Antibody substitutions against a YPEB domain-containing protein

The target is the peptidase propeptide and YPEB domain-containing protein from Alphaproteobacteria: MKHLILAAPFVLLVATPALADDRPPTPDERVRIEAALRGEGYTSWGSIELDDNRVWEVDDAIDDEGKEWDLELDTQSLAISKKDD

The starting antibody Fv, with its heavy (H:) and light (L:) chains each numbered sequentially: VH: EVQLVQSGAEVKKPGASVKVSCKASGYTFTSGYIHWVRQAPGQGLEWIGGIKPKNGKTKYRQKFQGRVTMTADTSTSTVYMELSSLRSEDTAVYYCARRYLERRPGGVTRFIGVWGQGTLVTVSS VL: DVQVTQSPSSLSASVGDRVTITCRSSQSLLSGNGSNSLSWYLHKPGKAPQLLIYEASTRASGVPDRFSGSGSGTDFTLTISSLQPEDFATYYCMQQYEIPLTFGQGTKVEIK

Modelled complex:
Amino acid sequence: MKHLILAAPFVLLVATPALADDRPPTPDERVRIEAALRGEGYTSWGSIELDDNRVWEVDDAIDDEGKEWDLELDTQSLAISKKDD
Amino acid sequence: EVQLVQSGAEVKKPGASVKVSCKASGYTFTSGYIHWVRQAPGQGLEWIGGIKPKNGKTKYRQKFQGRVTMTADTSTSTVYMELSSLRSEDTAVYYCARRYLERRPGGVTRFIGVWGQGTLVTVSS
Amino acid sequence: DVQVTQSPSSLSASVGDRVTITCRSSQSLLSGNGSNSLSWYLHKPGKAPQLLIYEASTRASGVPDRFSGSGSGTDFTLTISSLQPEDFATYYCMQQYEIPLTFGQGTKVEIK
């Protein structure tokens, strides 16, 4: 084991992919998220982003009474897990 | 009537910072995002980011991440954009602009429709 | 990021001409609520940008009837039906479908 060779495993990893702390949804994800928003009675919304806390963050969702909400949706079920006015 | 009034022109040296203010009047200040957009000489419009004054939430274009800070003071209905480590290519007119909601048949729509008068920032040696 | 590209980059026209400017998006801007998140702006030197059209086709308040917008999805058009001297300006499309918000590169309209 002489040294330097095969130290490879350590190399890495720093790099976990520093992807996407806040990324937009893919087209398929967006279709499902927007359907969930309409199903909950929202008529309009601003940006949708995946938070690195692993929720969908939806800005300025407008309900059928015209009130604005910031929403968080669970990434698997798309249920609203947080709702702030 | 909604108005956005910005602070006056600034001249800065490279490496300095600038803080531009944008004071809103004529509406409840906390609703929606205030956006910042710039135009360098001979260039098009470029979105920098935005802030929601109600909760301080910000979104920044990646190229400005780490150099821009946006803040809001709800007691004075003012937002601020601070850009640090200035370079000559940051010379531009900086605009604040406000999202607007309009109710119409079919629901509420959003658009960016009210703009400040612009603030010239000149970065020169 | 969503990119929007305008055509042409510049044009010259006479008063009274019909002018069309196109904006093409790298992704569909049609959201699940049935609206297209595209706006058109007019920008003159020394002035703030002025909103002309939002949601692809809705004219903003106070904007003359000669301005109209059309299109859906990825392809959008601004039309000026009869160009006036005050319409000399640079025109921008902007998408607000997703962050970051992005503008087209602009179309400079010069009046002969």
């Amino acid at each position: 084991m002489k040294h330097l060779i095969l130290a490879a495993p350590f190399v890495l990893l720093v790099a976990t992919p520093a992807l996407a702390d806040d990324r937009p949804p893919t087209p398929d994800e967006r279709v499902r998220i927007e359907a969930a928003l309409r199903g909950e009675g929202y008529t309009s919304w601003g940006s949708i982003e995946l938070d690195d806390n692993r929720v969908w963050e939806v800005d300025d969702a407008i309900d059928d009474e015209g009130k604005e909400w910031d929403l968080e949706l669970d990434t698997q079920s798309l249920a609203i897990s947080k709702k702030d006015d | 009537e909604v108005q956005l009034v910005q602070s006056g022109a600034e001249v800065k040296k490279p490496g300095a910072s600038v803080k531009v203010s944008c004071k809103a009047s004529g509406y409840t200040f906390t609703s929606g995002y205030i956006h910042w957009v710039r135009q360098a000489p001979g260039q098009g419009l470029e979105w920098i980011g935005g802030i929601k004054p109600k909760n301080g939430k910000t979104k920044y274009r990646q190229k400005f991440q780490g150099r821009v800070t946006m803040t809001a003071d709800t007691s004075t209905s003012t937002v601020y954009m601070e850009l640090s480590s200035l370079r000559s290519e940051d010379t531009a007119v900086y605009y604040c602009a406000r999202r607007y909601l309009e109710r119409r048949p079919g629901g509420v729509t959003r658009f960016i429709g009210v703009w400040g008068q612009g603030t010239l920032v000149t970065v020169s040696s | 990021d969503v990119q929007v590209t305008q055509s042409p980059s510049s044009l010259s026209a006479s008063v009274g001409d019909r002018v069309t400017i196109t904006c093409r998006s790298s992704q569909s801007l049609l959201s699940g609520n049935g609206s297209n998140s595209l706006s058109w702006y007019l920008h003159k030197p020394g002035k703030a940008p002025q909103l002309l059209i939002y949601e692809a086709s809705t004219r903003a308040s106070g904007v003359p009837d000669r301005f109209s917008g059309s299109g859906s999805g990825t392809d959008f058009t601004l039309t000026i039906s009869s160009l006036q001297p005050e319409d000399f300006a640079t025109y921008y499309c902007m998408q607000q479908y997703e962050i970051p918000l992005t503008f087209g590169q602009g179309t400079k309209v010069e009046i002969k």

However plausible they look, all structures and binding effects described here are computed predictions, not measurements.

What happens with H:Arg103Ser/H:Arg110Lys/L:Ile99Tyr, in CDR-H3 and CDR-L3? The variant ranks far worse than the start. Originally, H:Arg110 hydrogen-bonds to target Ser44 and the backbone of Trp45, and rests against that tryptophan (target residues carry no prefix). H:Arg103 only grazes Glu65 and Gly66, as L:Ile99 does Ser47 and Glu49. Lysine may be unable to reproduce arginine's spread of hydrogen bonds, but the variant cannot be placed reliably, and no substitution can be singled out.

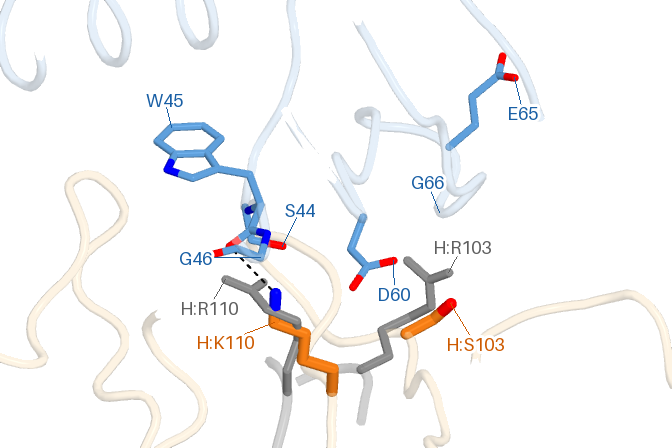
H:Arg110Lys and H:Arg103Ser near target Ser44, Trp45, Glu65 and Gly66, with old side chains gray, new ones orange and target residues blue. Here and below, any dashes link polar atoms that lie close in one sampled model; some don't hold up in repeat predictions, and the text doesn't count them.

How does H:Leu101Tyr/L:Asn33Val/L:Glu98Met fare? The modelled interface deteriorates sharply. In the starting design, H:Leu101 leans on Glu68, L:Asn33 bonds to the Thr43 backbone and touches Trp45, and L:Glu98 lies against Pro24 while forming a salt bridge with Arg30. Valine and methionine side chains cannot make those polar links, a possible cause, though the new binding geometry is uncertain.

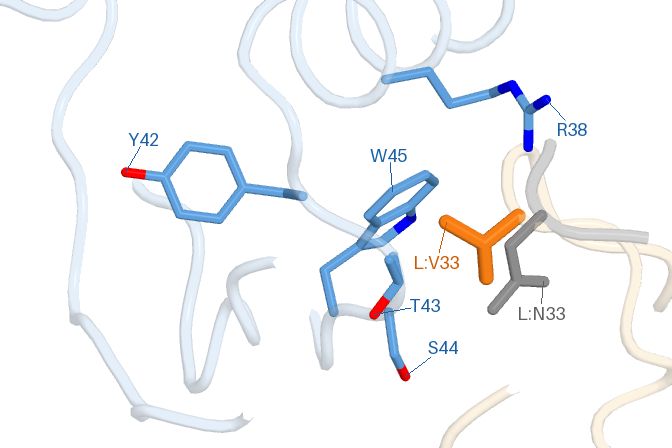
L:Asn33Val, laid onto the earlier design's pose, near target Thr43, Ser44 and Trp45.

What about L:Tyr97Leu alone, in CDR-L3? The ranking is essentially unchanged, and the start remains the current lead. Tyrosine both hydrogen-bonds to Arg30 and packs against it, while leucine keeps just the packing. Elsewhere, H:Lys54 stops packing against Asp85 and H:Val108 loses its backbone bond to Ser44. The tyrosine hydroxyl appears dispensable.

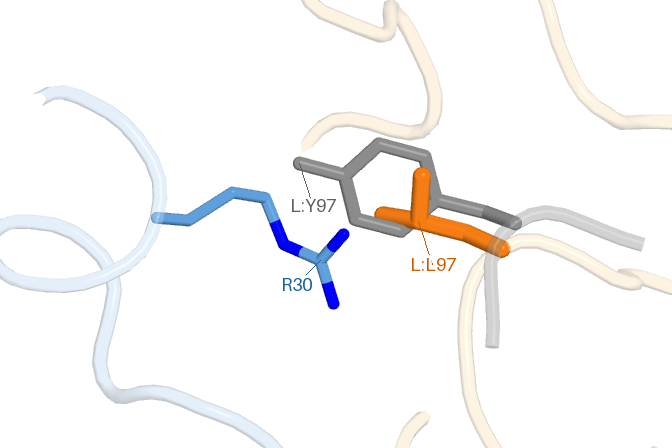
L:Tyr97Leu beside target Arg30.

What does L:Gly32Glu do in CDR-L1? Its predicted effect is negative. The glycine backbone hydrogen-bonds to Glu34 and Arg38 on a target helix. No dependable arrangement emerges for the variant, but glutamate could crowd this close approach and repel Glu34.

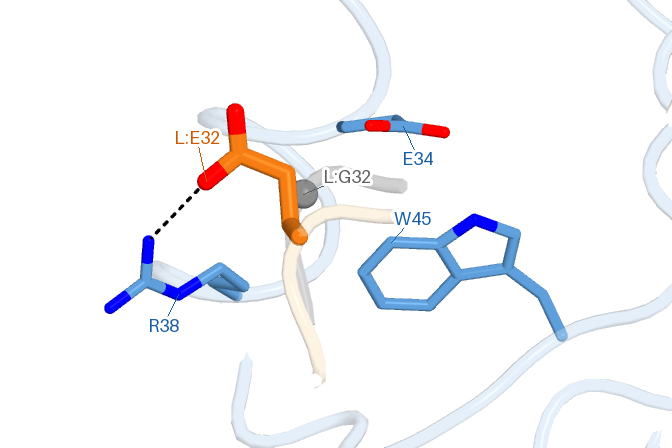
L:Gly32Glu with target Glu34, Arg38 and Trp45.

Where does H:Lys57His/H:Arg110Leu/L:Glu98Ile land? It is far inferior by the score. H:Lys57, in CDR-H2, normally pairs with Glu57 and Asp59 on an acidic target strand, while H:Arg110 bonds to Ser44 and Trp45, and L:Glu98 pairs with Arg30. Removing these charged side chains together probably sacrifices too much polar complementarity, although the resulting contacts are unresolved.

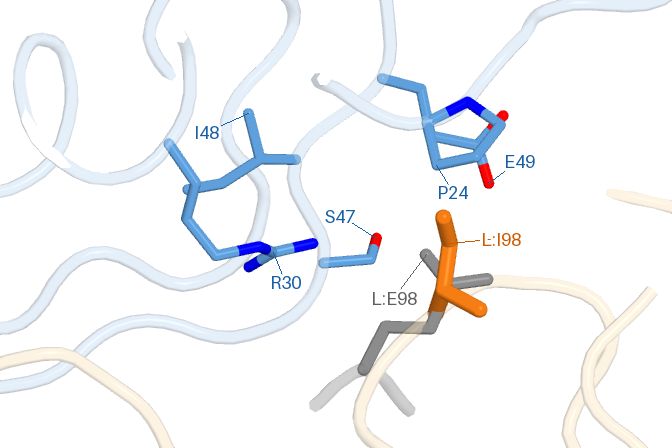
L:Glu98Ile among target Pro24, Arg30 and Glu49.

And if the substitutions are H:Tyr33Arg/H:Leu101Lys/H:Arg103Tyr? They are predicted to destabilize the complex. H:Tyr33, in CDR-H1, had hydrogen-bonded to Asp59 and packed against it, H:Leu101 had met Glu68, and H:Arg103 had been peripheral. There is no trustworthy structure to inspect, but placing positive charges near acidic residues is apparently not enough.

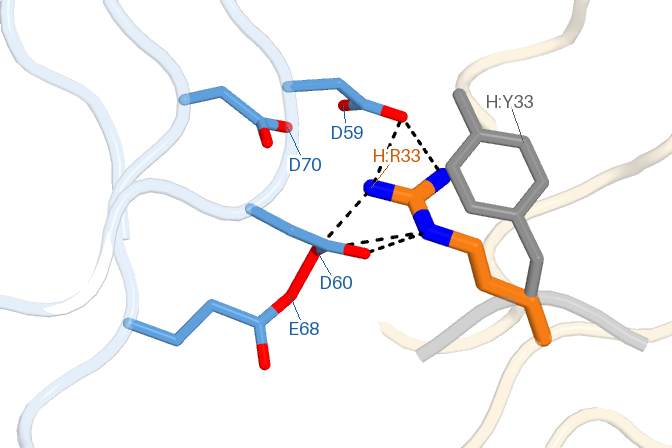
H:Tyr33Arg near target Asp59, Asp60, Glu68 and Asp70.

What follows from H:Lys57Asn/L:Gly32Leu/L:Tyr97Asn? This combination ranks worse, with no well-defined binding mode. Asparagine cannot keep the salt bridges of H:Lys57, leucine adds bulk where L:Gly32 meets the helix, and L:Asn97 offers Arg30 less surface than tyrosine. Any of these could contribute.

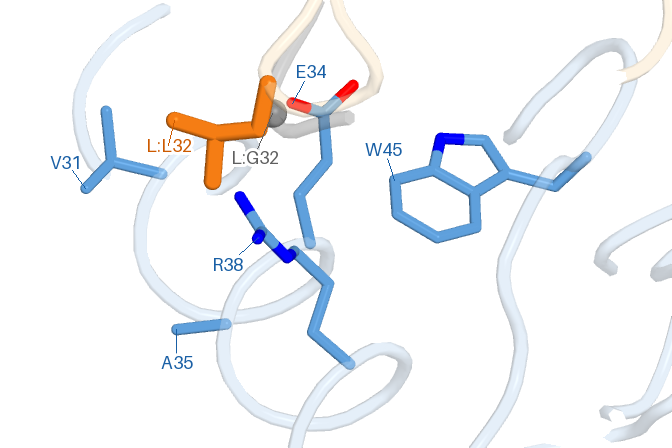
L:Gly32Leu near target Glu34, Ala35, Arg38 and Trp45.

How does the single substitution H:Arg110Tyr compare with the current lead? It is inferior by the score. Where the tyrosine would settle is unclear, but a rigid, neutral ring seems a poor replacement for a flexible cation that bonds to both Ser44 and the Trp45 backbone.

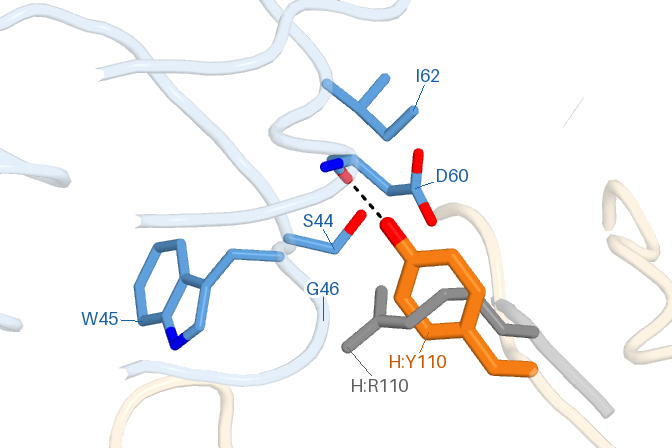
H:Arg110Tyr with target Ser44, Trp45, Asp60 and Ile62.

What is the effect of L:Tyr97Gly? The modelled interface deteriorates, and its geometry becomes uncertain. Glycine removes the side chain that lay against Arg30. Since leucine is tolerated here, the likely cost is lost packing or a floppier loop, more than the missing hydrogen bond.

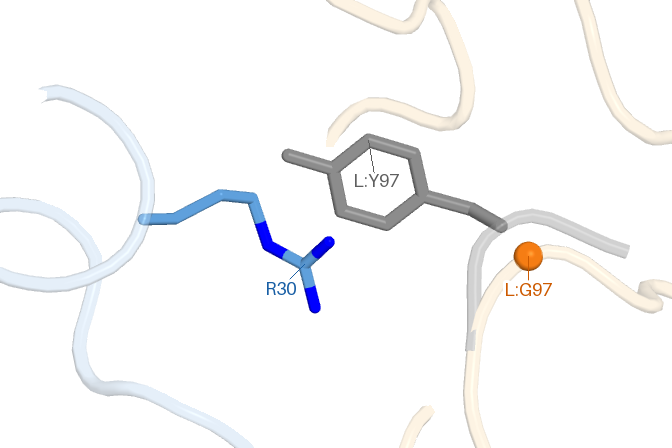
L:Tyr97Gly beside target Arg30.

What does L:Asn33Tyr do in CDR-L1? The modelled interface improves greatly, and this variant becomes the current lead. Asparagine had bonded to the Thr43 backbone and touched Trp45. Tyrosine lies along Thr43, Ser44 and Trp45 and hydrogen-bonds to the Trp45 backbone. Elsewhere, H:Lys52 gains a salt bridge to Asp59, while H:Lys54 loses its packing against Asp85. A broad ring with a polar tip plausibly suits this target loop, which offers both surface to cover and accessible backbone.

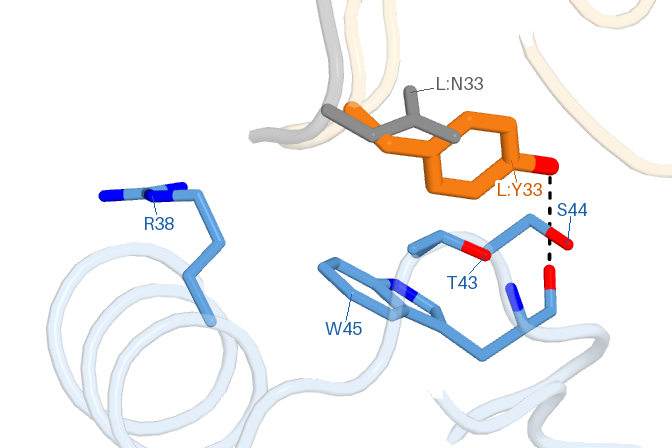
L:Asn33Tyr with target Arg38, Thr43, Ser44 and Trp45.

With L:Tyr33 carried forward, how does H:Arg110Gln/L:Tyr33Phe/L:Ile99Asn perform? It ranks worse. In the current lead, H:Arg110 also reaches Gly46 and the Asp60 backbone. Glutamine keeps the bonds to Ser44 and Asp60 but lets go of Trp45 and Gly46. Phenylalanine touches Arg38 and Trp45 without tyrosine's backbone bond, and L:Asn99 only skims Ser47 and Glu49, whereas isoleucine packed against Glu49. Salt bridges from H:Lys52 to Asp59 and H:Lys54 to Asp85 also disappear. A looser hold around Trp45 is one reasonable explanation.

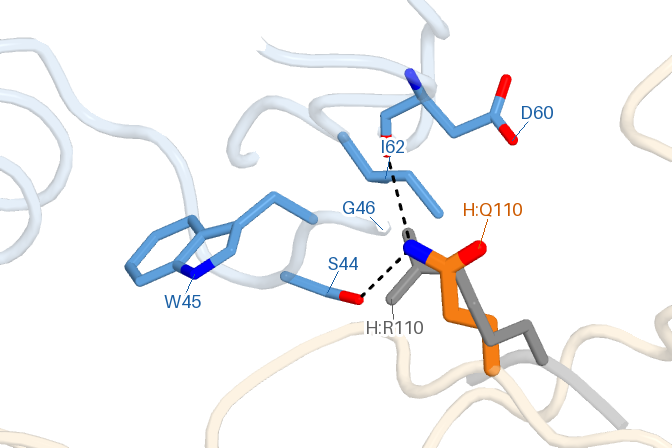
H:Arg110Gln near target Ser44, Trp45, Gly46 and Asp60.

What comes of H:Lys57Tyr in CDR-H2? The predicted effect is negative. Lysine's salt bridge to Glu57 is gone, and tyrosine finds no lasting partner. H:Arg99 also loses its bridge to Glu68, although H:Arg110 gains packing against Ser44. The acidic strand seems to prefer a positive charge here to an aromatic ring.

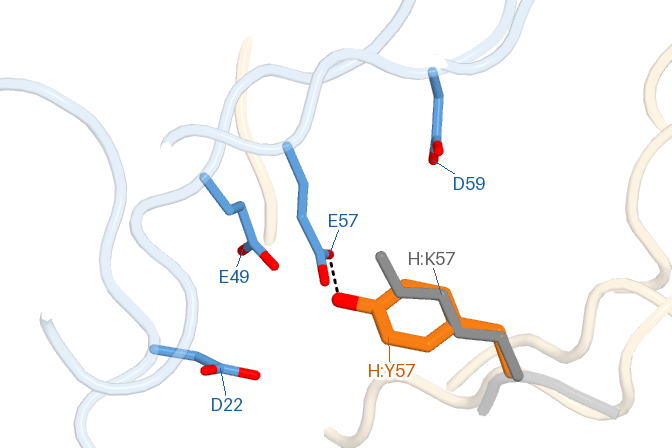
H:Lys57Tyr near target Glu49, Glu57 and Asp59.

How about H:Ser31Lys/H:Arg99Lys/L:Tyr33Met? This set is predicted to destabilize the complex severely. H:Lys31, like the serine before it, stays at the fringe near Glu68. H:Lys99 retains arginine's salt bridge to Asp60 but not the one to Glu68. L:Met33 touches Ser44 and Trp45, giving up Thr43 and the backbone hydrogen bond. Losing the tyrosine is a likely contributor, but its share is not isolated.

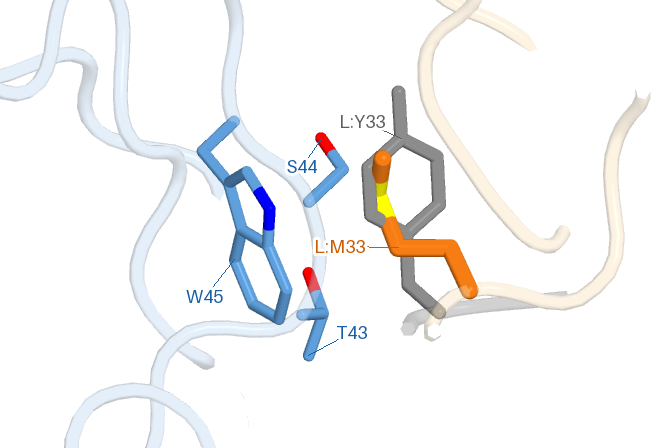
L:Tyr33Met with target Thr43, Ser44 and Trp45.

What does H:Arg110Leu do on its own? The variant is inferior by the score. Leucine settles against Asp60 and Ile62, abandoning arginine's hydrogen bonds and its packing along Trp45 and Gly46. Together with the tyrosine result at this position, that suggests bulk cannot replace arginine's combination of reach, charge and hydrogen-bond donors.

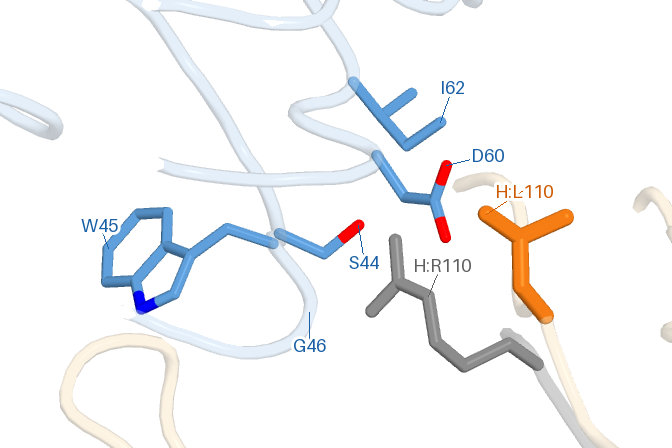
H:Arg110Leu among target Ser44, Trp45, Asp60 and Ile62.

Where does H:Arg99Lys/L:Tyr97Leu/L:Ile99Asn stand? It ranks better, and all three substitutions pass into the current lead. L:Asn99 keeps isoleucine's packing against Glu49 and adds a hydrogen bond to it, while L:Leu97 rests on Arg30 without tyrosine's bond. H:Lys99 has no persistent contact, so the bridges to Asp60 and Glu68 vanish, as do those from H:Lys52 to Asp59 and H:Lys54 to Asp85.

An amide may suit Glu49 better than a hydrocarbon does, but with so many losses the contacts do not fully explain the gain. Each substitution has already appeared in a variant that ranked level or worse, so the credit belongs to the combination.

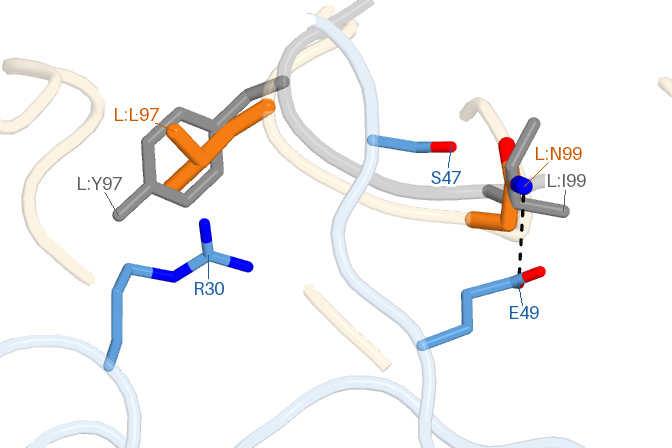
L:Ile99Asn and L:Tyr97Leu with target Arg30, Ser47 and Glu49.

On this background, what happens with L:Gly32Lys? The predicted effect is strongly negative. Glycine still bonds through its backbone to Glu34 and Arg38 in the current lead, whereas the lysine variant has no reliable placement. Since both charges fare poorly here, limited room or a need for glycine's backbone flexibility is a likelier reason than charge alone.

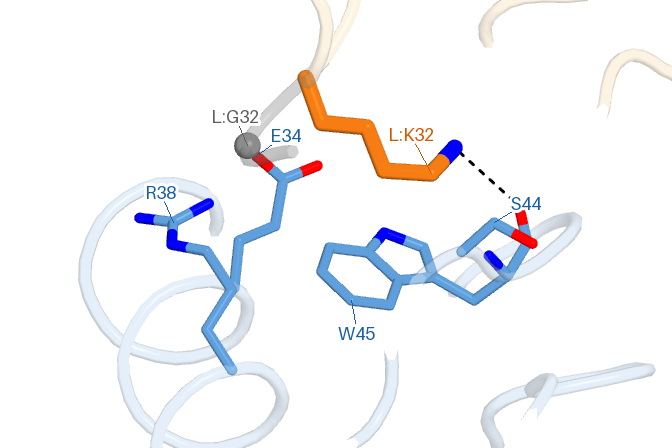
L:Gly32Lys near target Glu34, Arg38, Ser44 and Trp45.

How does H:Val108Trp fare in CDR-H3? The modelled interface deteriorates. Valine simply packs against Ile62. Tryptophan keeps that contact, extends over Asp64, Glu65 and Gly66, bonds to the Asp64 backbone, and uses its own backbone to bond to Thr43 and Ser44. Other contacts form too, but H:Lys52 loses its bridge to Asp60, and H:Lys54 and H:Arg103 lose their bonds to the backbones of Asp85 and Gly66, respectively. The large ring may shift the fit at a cost that outweighs its local gains.

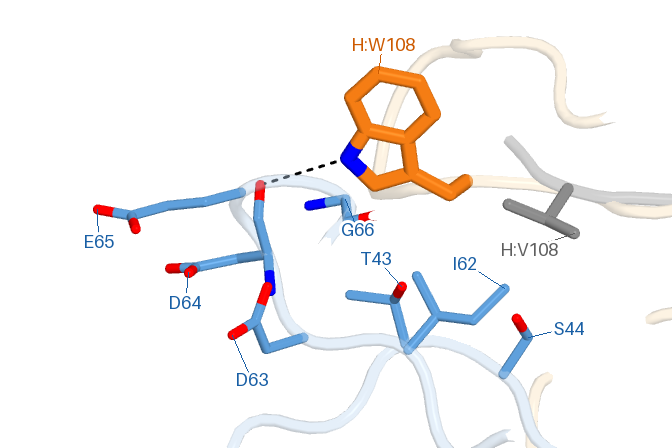
H:Val108Trp with target Thr43, Ser44, Ile62, Asp64, Glu65 and Gly66.

The best design overall carries H:Arg99Lys/L:Asn33Tyr/L:Tyr97Leu/L:Ile99Asn, ranks far better than the start and has a confidently predicted interface: VH: EVQLVQSGAEVKKPGASVKVSCKASGYTFTSGYIHWVRQAPGQGLEWIGGIKPKNGKTKYRQKFQGRVTMTADTSTSTVYMELSSLRSEDTAVYYCARKYLERRPGGVTRFIGVWGQGTLVTVSS VL: DVQVTQSPSSLSASVGDRVTITCRSSQSLLSGYGSNSLSWYLHKPGKAPQLLIYEASTRASGVPDRFSGSGSGTDFTLTISSLQPEDFATYYCMQQLENPLTFGQGTKVEIK

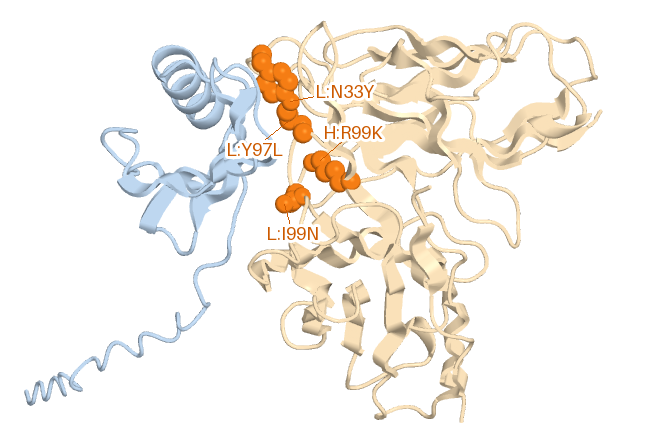
The final complex, with the target pale blue, the binder pale orange and side chains that differ from the start as orange spheres.

What, then, does this target want from a binder? The predictions favor covering its Thr43 to Gly46 stretch with side chains that both pack and hydrogen-bond: L:Tyr33, the one substitution that helps in isolation, and H:Arg110. Across the acidic surface they favor H:Lys57 facing Glu57 and Asp59. The best model also pairs H:Lys52 with Asp60 and Asp70, H:Lys59 with Glu49 and Asp59, and H:Tyr33 with Asp59, though none of these is tested alone.

At the helix, the predictions favor L:Gly32 against Glu34 and Arg38, and a packing side chain such as L:Leu97 on Arg30, with the L:Glu98 salt bridge retained alongside. Polar L:Asn99 fits beside Glu49 as part of its combination, and compact H:Val108 suffices against Ile62. The models argue against adding a side chain at L:Gly32, stripping the one at L:Leu97, trading H:Arg110 or H:Lys57 for neutral bulk, and assuming that a larger residue with more contacts makes a better interface.